# Tuning a nanobody against a Corynebacterium N-acetyltransferase

The target is an N-acetyltransferase from Corynebacterium, or possibly one domain of it: MTNADGKNAESNPAVEVRQDVENSRFVVTVDGHEAGFAAYNEGTPSAGADATVEPAANVREFDHTEIYPEFQGRGLSKPLIQAALDATRTESLKVVPTCSAVQGFIDKTPDYQDMVAEG

The starting nanobody, numbered sequentially like the target: QVQLQESGGGLVQAGGSLRLSCAVSGITVTRLFMYWYRQAPGKQRELVAIIEKKGGTYYADSAKGRFTISRDNTKNTVYLQMDNLKPEDTAVYYCNAYRRGEHYWGQGTQVTVSS

Backbone model:
Amino acid sequence: MTNADGKNAESNPAVEVRQDVENSRFVVTVDGHEAGFAAYNEGTPSAGADATVEPAANVREFDHTEIYPEFQGRGLSKPLIQAALDATRTESLKVVPTCSAVQGFIDKTPDYQDMVAEG
Amino acid sequence: QVQLQESGGGLVQAGGSLRLSCAVSGITVTRLFMYWYRQAPGKQRELVAIIEKKGGTYYADSAKGRFTISRDNTKNTVYLQMDNLKPEDTAVYYCNAYRRGEHYWGQGTQVTVSS
């Protein structure tokens, strides 16, 4: 009997990201527990509160990122935002990063800078 | 400017129900991420529930199955329905709104659950 040890890789937390299309958000989970989200709108909201302006087509605005308090400090926003941007690229959408977390990620990661929509 | 006013707190017996309201002025509630937090004496403020702009919801473990966040867009108001209340739910409850990097807080409403 030569199994190296009694431990196996299942003890590591599983970090997964899924798209919740019905609620227009990407969700990060840790071992199946919802840990945060990156919310989006299709199109760009008008400047100010004027609701009569139609959103731009082919644009996804990321307007809020939340990591719930008990999951903070684990670096979860990075895999969340990366998966959200990768999926958005696959859908051939441009990005409006009004959320500071998404903007900061793009500022630090040149590979995603070509996705930013011109205003 | 965005302003929030909580109401609906009070004294209730354990096992009872209470509905908190957060009236929003200055902006349409569907443009906001809305939160309920609570703070018991001597404890840190803790998240209870979120309703996102598109209606997605999140509940802290302490609230799941007992509390429901919702909103009424015609009244520009967010609610927290609290059922099967327990003494440990006693706290000041705050609503909070987020928009474009800014958080807005209400003054809080006291909920007291007696045995």

Every structure and outcome here is a computational prediction, and none comes from an assay.

## CDR1 and its neighbors

The first step is T30->N in the nanobody's CDR1, where the threonine has no lasting contact with the target. The swap is predicted to be tolerated, with no real gain, so the starting design remains the current lead. The binder settles a little differently, but N30 finds no partner either, which probably explains the indifference.

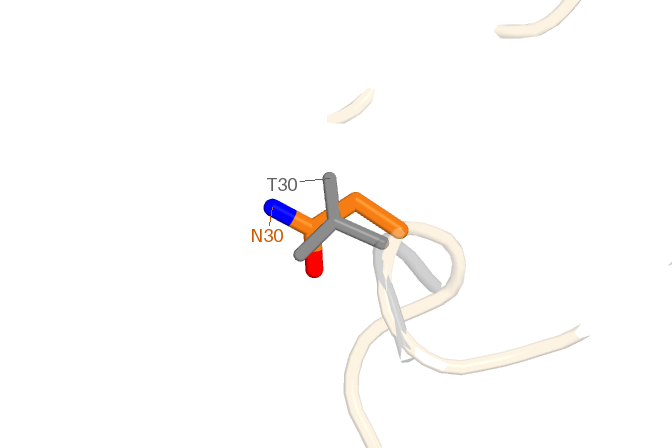
T30->N, with the old side chain in gray and the new one in orange; target residues, blue in these close-ups, are too distant to appear here. The close-ups each come from a single predicted structure, whose polar contacts are dashed; a bond that most other predictions lack is treated as absent in the text.

Next come K53->W and Y58->F in CDR2, with R99->Y in CDR3. K53 forms a salt bridge with target D63, Y58 rests against target Y68, and R99 has no regular partner. Together the swaps are computed to be unfavorable, and they are dropped. The complex can no longer be modelled reliably. Losing the charge pair is a plausible cause, though the effects cannot be separated.

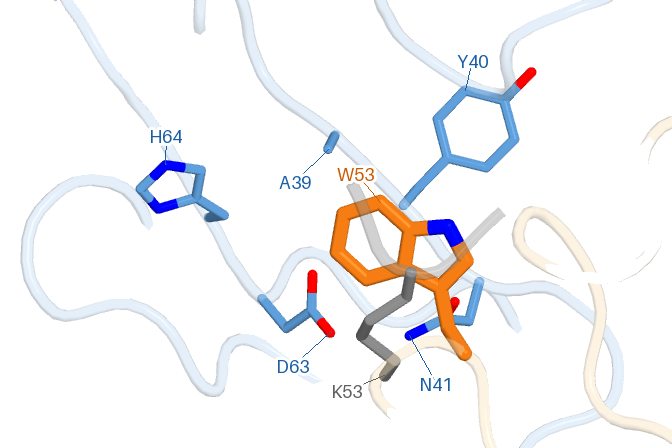
K53->W beside target A39, Y40, N41, D63 and H64.

F33->W enlarges a CDR1 ring that lies across target strand residues F37, A39, D63 and H64. This is predicted to be damaging, and F33 stays. No dependable binding arrangement emerges, suggesting that the site suits a phenyl ring better than the broader indole.

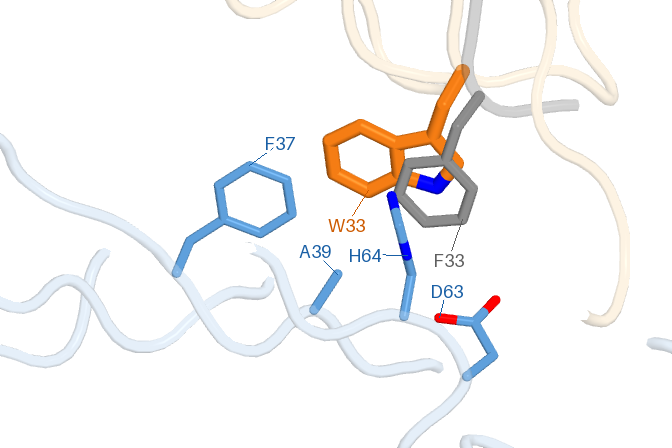
F33->W among target F37, A39, D63 and H64.

## Around the target's N23 and R25

G56->N adds a side chain in CDR2, where the glycine only grazes target N23. The swap is computed to be favorable, and this design becomes the current lead. N56 brushes target N23, R25 and E34. These contacts are light, so the gain may also reflect a less flexible backbone once glycine is gone.

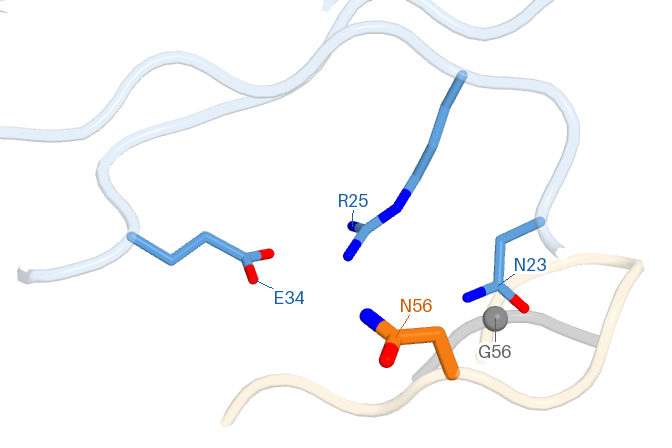
G56->N near target N23, R25 and E34.

The following step combines T28->A and R31->N in CDR1 with N56->P. T28 makes no persistent contact, R31 pairs with target D50 in the current lead, and N56 has the light contacts just described. The combination is predicted to be strongly advantageous, and all three swaps carry forward.

Neither A28 nor N31 engages the target, so the D50 salt bridge is gone. P56 nestles against target N23 and R25, while binder Y58 extends its reach to the target's helical P69 and E70. Proline may brace CDR2 in a useful shape, but this step alone cannot assign the credit.

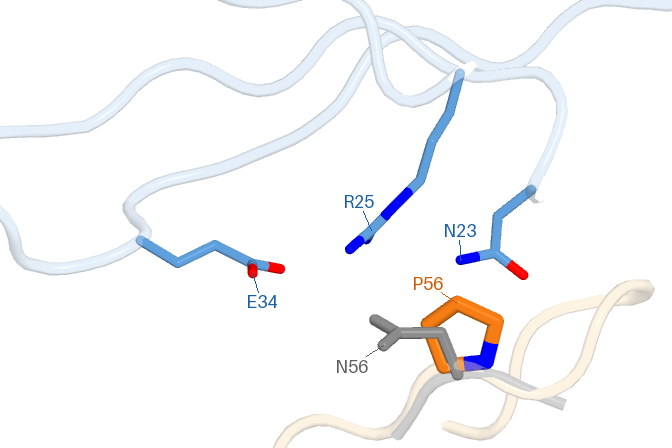
N56->P against the target's N23, R25 and E34.

## CDR3 and the CDR2 loop

Y58->N is now paired with Y98->H and R100->H in CDR3. Y58 covers target Y68, P69 and E70 and hydrogen-bonds to E70. Y98 leans on target H64 and hydrogen-bonds to the backbone of D63, while R100 forms a salt bridge with target E61.

The set is computed to be highly unfavorable and is discarded. N58 retains only Y68, and H100 merely skims E61 and D63, although H98 keeps against H64 and hydrogen-bonds to it. The shorter side chains at 58 and 100 probably give up too much reach, and histidine lacks arginine's dependable charge.

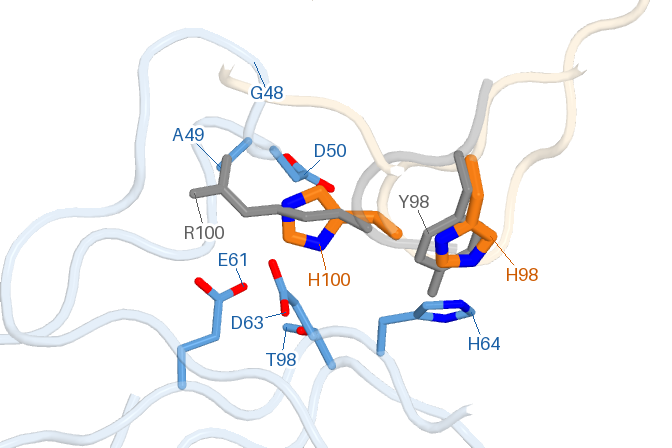
R100->H and Y98->H, with target residues including E61, D63, H64 and T98.

P56->T changes only the residue seated against target N23 and R25. The prediction is that this is damaging, so proline stays. Threonine hydrogen-bonds to N23 and still meets R25, but binder Y58 no longer lies against target E70. Position 56 seems to matter partly through how it places Y58.

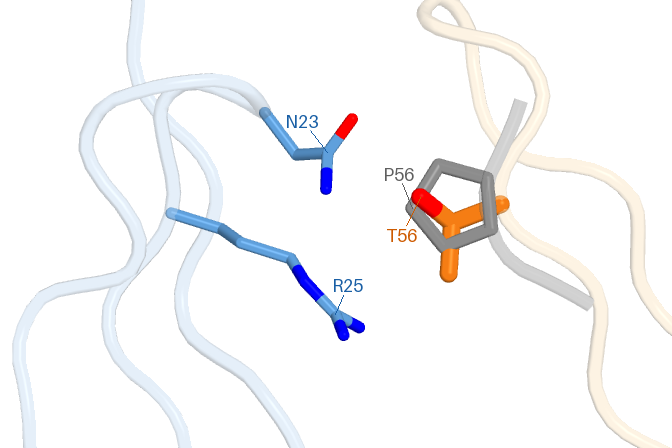
P56->T next to target N23 and R25.

Three CDR2 swaps follow: E52->F, P56->G and Y58->H. E52 lies against target R25 and F37 and forms a salt bridge with R25, despite the like charge of E34 nearby. P56 meets target N23 and R25, and Y58 spans Y68 to E70. This step is computed to be very unfavorable, leaving the current lead in place.

F52 touches R25 and F37 without the charge pair, G56 makes a backbone hydrogen bond to N23, and H58 holds only Y68. The binder moves, bringing its K54 against target S24 but breaking its L47, I50 and R100 contacts with target P69, E66 and E61, respectively. Changing CDR2 this much appears to unseat distant contacts too.

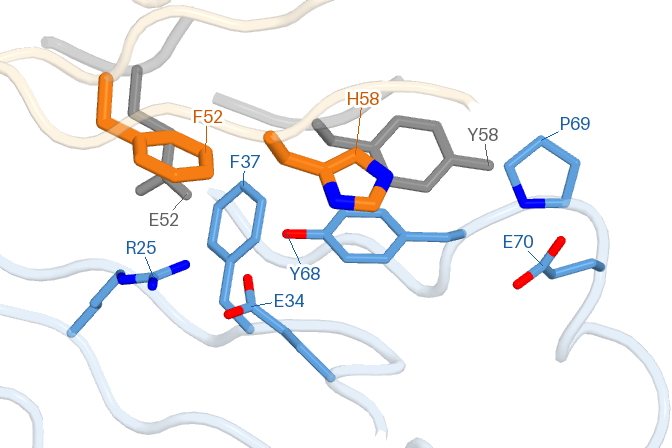
E52->F and Y58->H with target R25, E34, F37, Y68, P69 and E70.

## The target's strand surface

F33->Q puts a polar side chain where the ring covers target F37, A39 and H64. It is predicted to be severely damaging and is not kept. The model yields no trustworthy complex. With tryptophan also faring poorly, the likely requirement is a nonpolar surface of about phenylalanine's size.

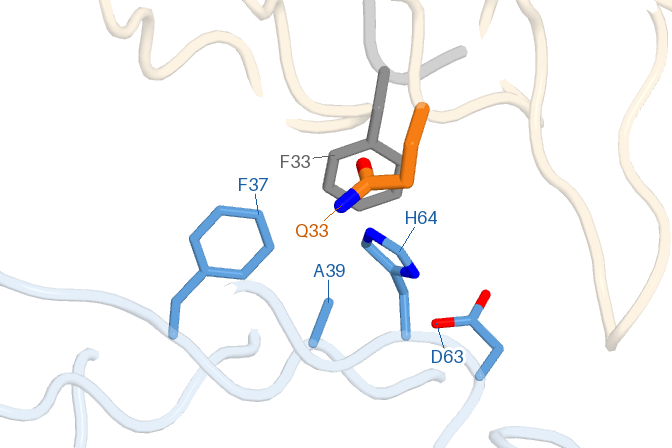
F33->Q facing target F37, A39, D63 and H64.

The next step makes I50->K and K54->Q in CDR2, plus Y98->A. I50 sits against target E66 and Y68, K54 against target N23, and Y98 against target H64 and the D63 backbone. Computed to be very unfavorable, the trio is set aside. Its placement on the target is uncertain. Putting a charge at a snug hydrophobic position and removing the ring beside H64 could each contribute.

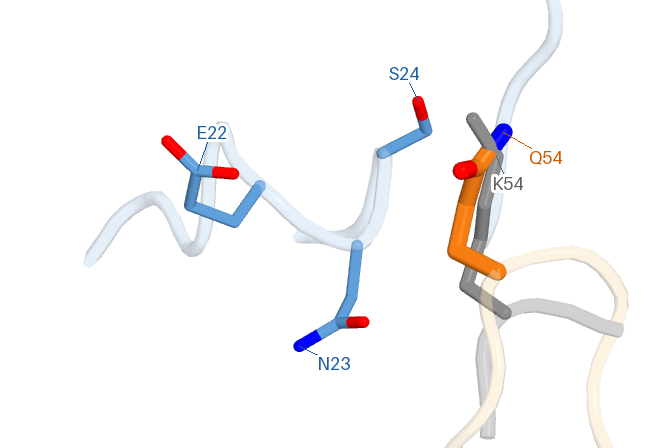
K54->Q near target E22, N23 and S24.

E52->L, K54->L and R100->L replace charged residues with leucine. E52 and R100 form salt bridges with target R25 and E61, respectively, and K54 touches target N23. The predicted effect is heavily damaging, and the current lead stands. No convincing complex forms in the model, perhaps because leucine cannot supply either charge pair on this polar surface.

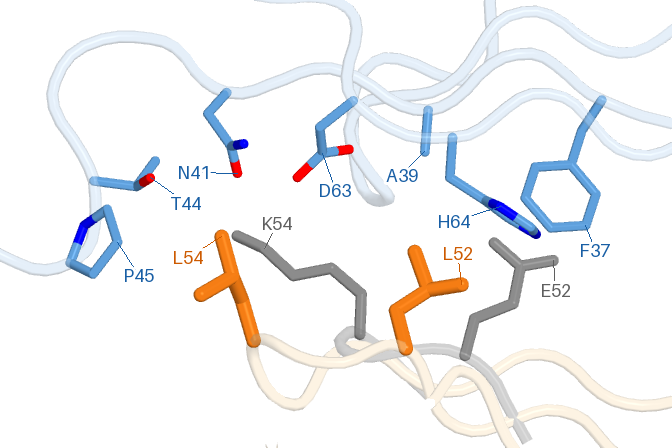
E52->L and K54->L, with target residues including F37, A39, N41, D63 and H64.

Y35->N in CDR1 then joins E52->Y and K54->H. Y35 hydrogen-bonds to target H64 and E66 and rests on E66, while E52 pairs with target R25 and K54 meets N23. These swaps are computed to be strongly unfavorable and go no further. The binding geometry is unresolved, but asparagine is probably too short to replace Y35, and tyrosine offers R25 no negative charge.

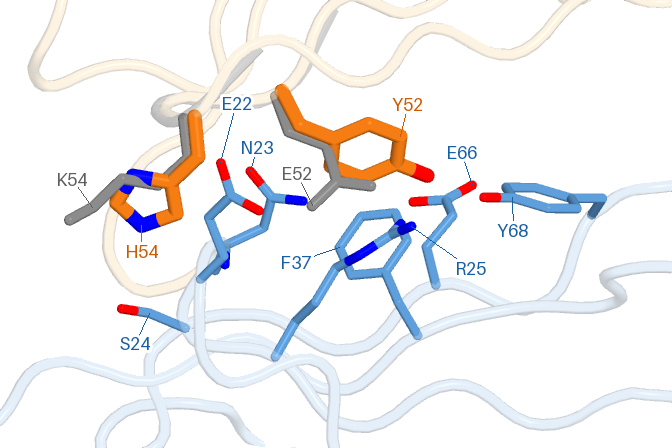
E52->Y and K54->H laid onto the earlier design's pose, near target N23, R25, F37, E66 and Y68.

## From the N23 loop to the P69 helix

P56->F sets a large aromatic where proline meets target N23 and R25. The swap is predicted to be very damaging, so P56 remains. Phenylalanine keeps those partners and adds E34, yet binder Y58 loses target P69 and E70. As with threonine, an extra local interaction apparently comes at the expense of Y58's seating.

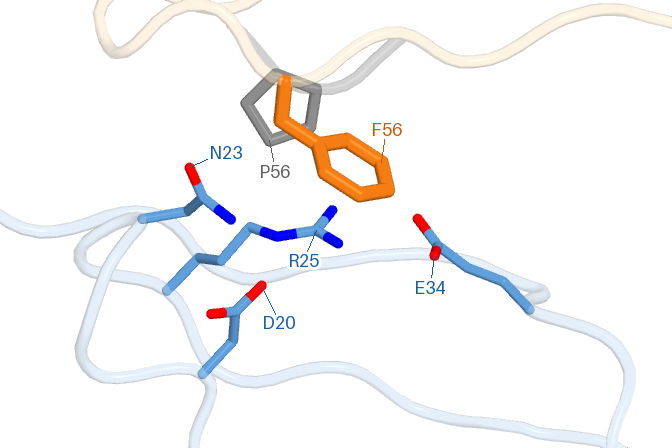
P56->F beside target D20, N23, R25 and E34.

Y35->P, E52->D and Y58->H are tried together. The old residues hold target H64 and E66, R25 and F37, and Y68 through E70, respectively. The result is computed to be highly unfavorable, and none is retained. The binder repositions, with P35 out of contact, D52 only just reaching R25 and F37, and H58 confined to Y68. Aspartate keeps the charge but loses the salt bridge, hinting that length matters too, although the other swaps cloud that reading.

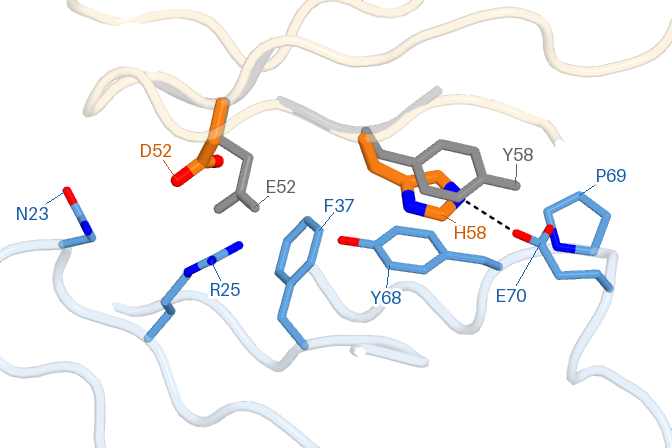
Y58->H and E52->D with target N23, R25, F37, Y68, P69 and E70.

I50->V trims one carbon from the side chain lying against target E66 and Y68. It is predicted to be severely damaging, and isoleucine stays. V50 has no stable hold on the target, and binder Y58 again loses P69 and E70. That carbon probably fills a space that helps seat this whole side of the interface.

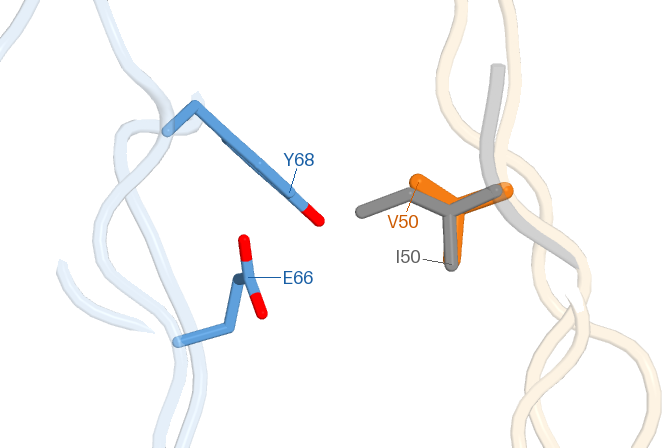
I50->V opposite target E66 and Y68.

## CDR3 beside H64

Y98->F removes the hydroxyl from the residue that hydrogen-bonds to the target's D63 backbone and leans on H64. The swap is predicted to be tolerated but brings no clear gain, so the current lead keeps tyrosine. F98 preserves the H64 contact without the hydrogen bond, suggesting that the hydroxyl is dispensable.

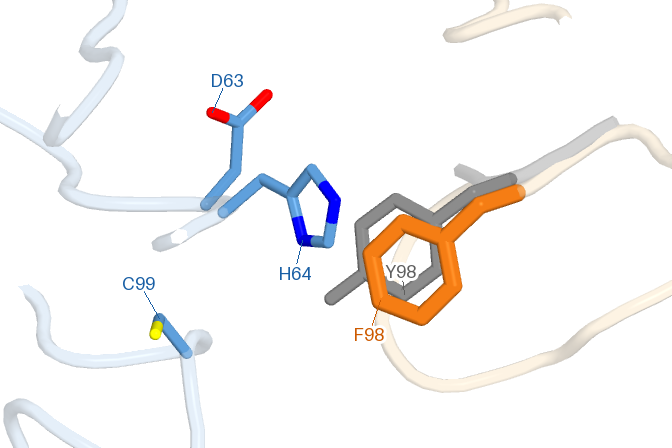
Y98->F near target D63, H64 and C99.

## What this target wants

The best design overall carries T28->A, R31->N and G56->P. It is predicted to be far better than the start, with a confidently modelled interface.

Its sequence is: QVQLQESGGGLVQAGGSLRLSCAVSGIAVTNLFMYWYRQAPGKQRELVAIIEKKGPTYYADSAKGRFTISRDNTKNTVYLQMDNLKPEDTAVYYCNAYRRGEHYWGQGTQVTVSS

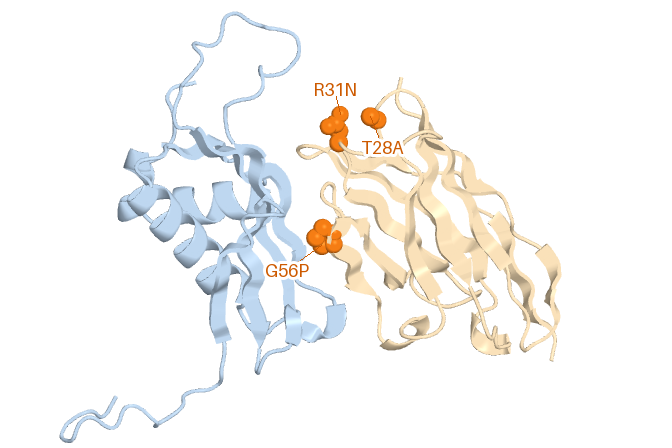
The final complex, with the target in pale blue, the binder in pale orange and the side chains that differ from the start as orange spheres.

The predictions favor a close nonpolar fit at binder F33, over target F37, A39 and H64, and at I50, against target E66 and Y68. They favor proline at 56, beside target N23 and R25, apparently because it helps Y58 span the target's Y68 to E70. At 98, either tyrosine or phenylalanine serves against target H64.

The favored design also has long polar side chains: Y35 for target H64 and E66, E52 for R25, K53 for N41 and D63, and R100 for E61. These, like Y58 and K54, were only changed in combination, so their individual importance is less certain. Binder L47 meets target P69 and binder D61 lies near the like-charged E70, but neither was varied.

The predictions argue against tryptophan or glutamine at 33, valine at 50, threonine or phenylalanine in place of P56, and stripping several charged residues at once. Above all, they disfavor swaps that add a local contact while pulling Y58 away from the target's helix.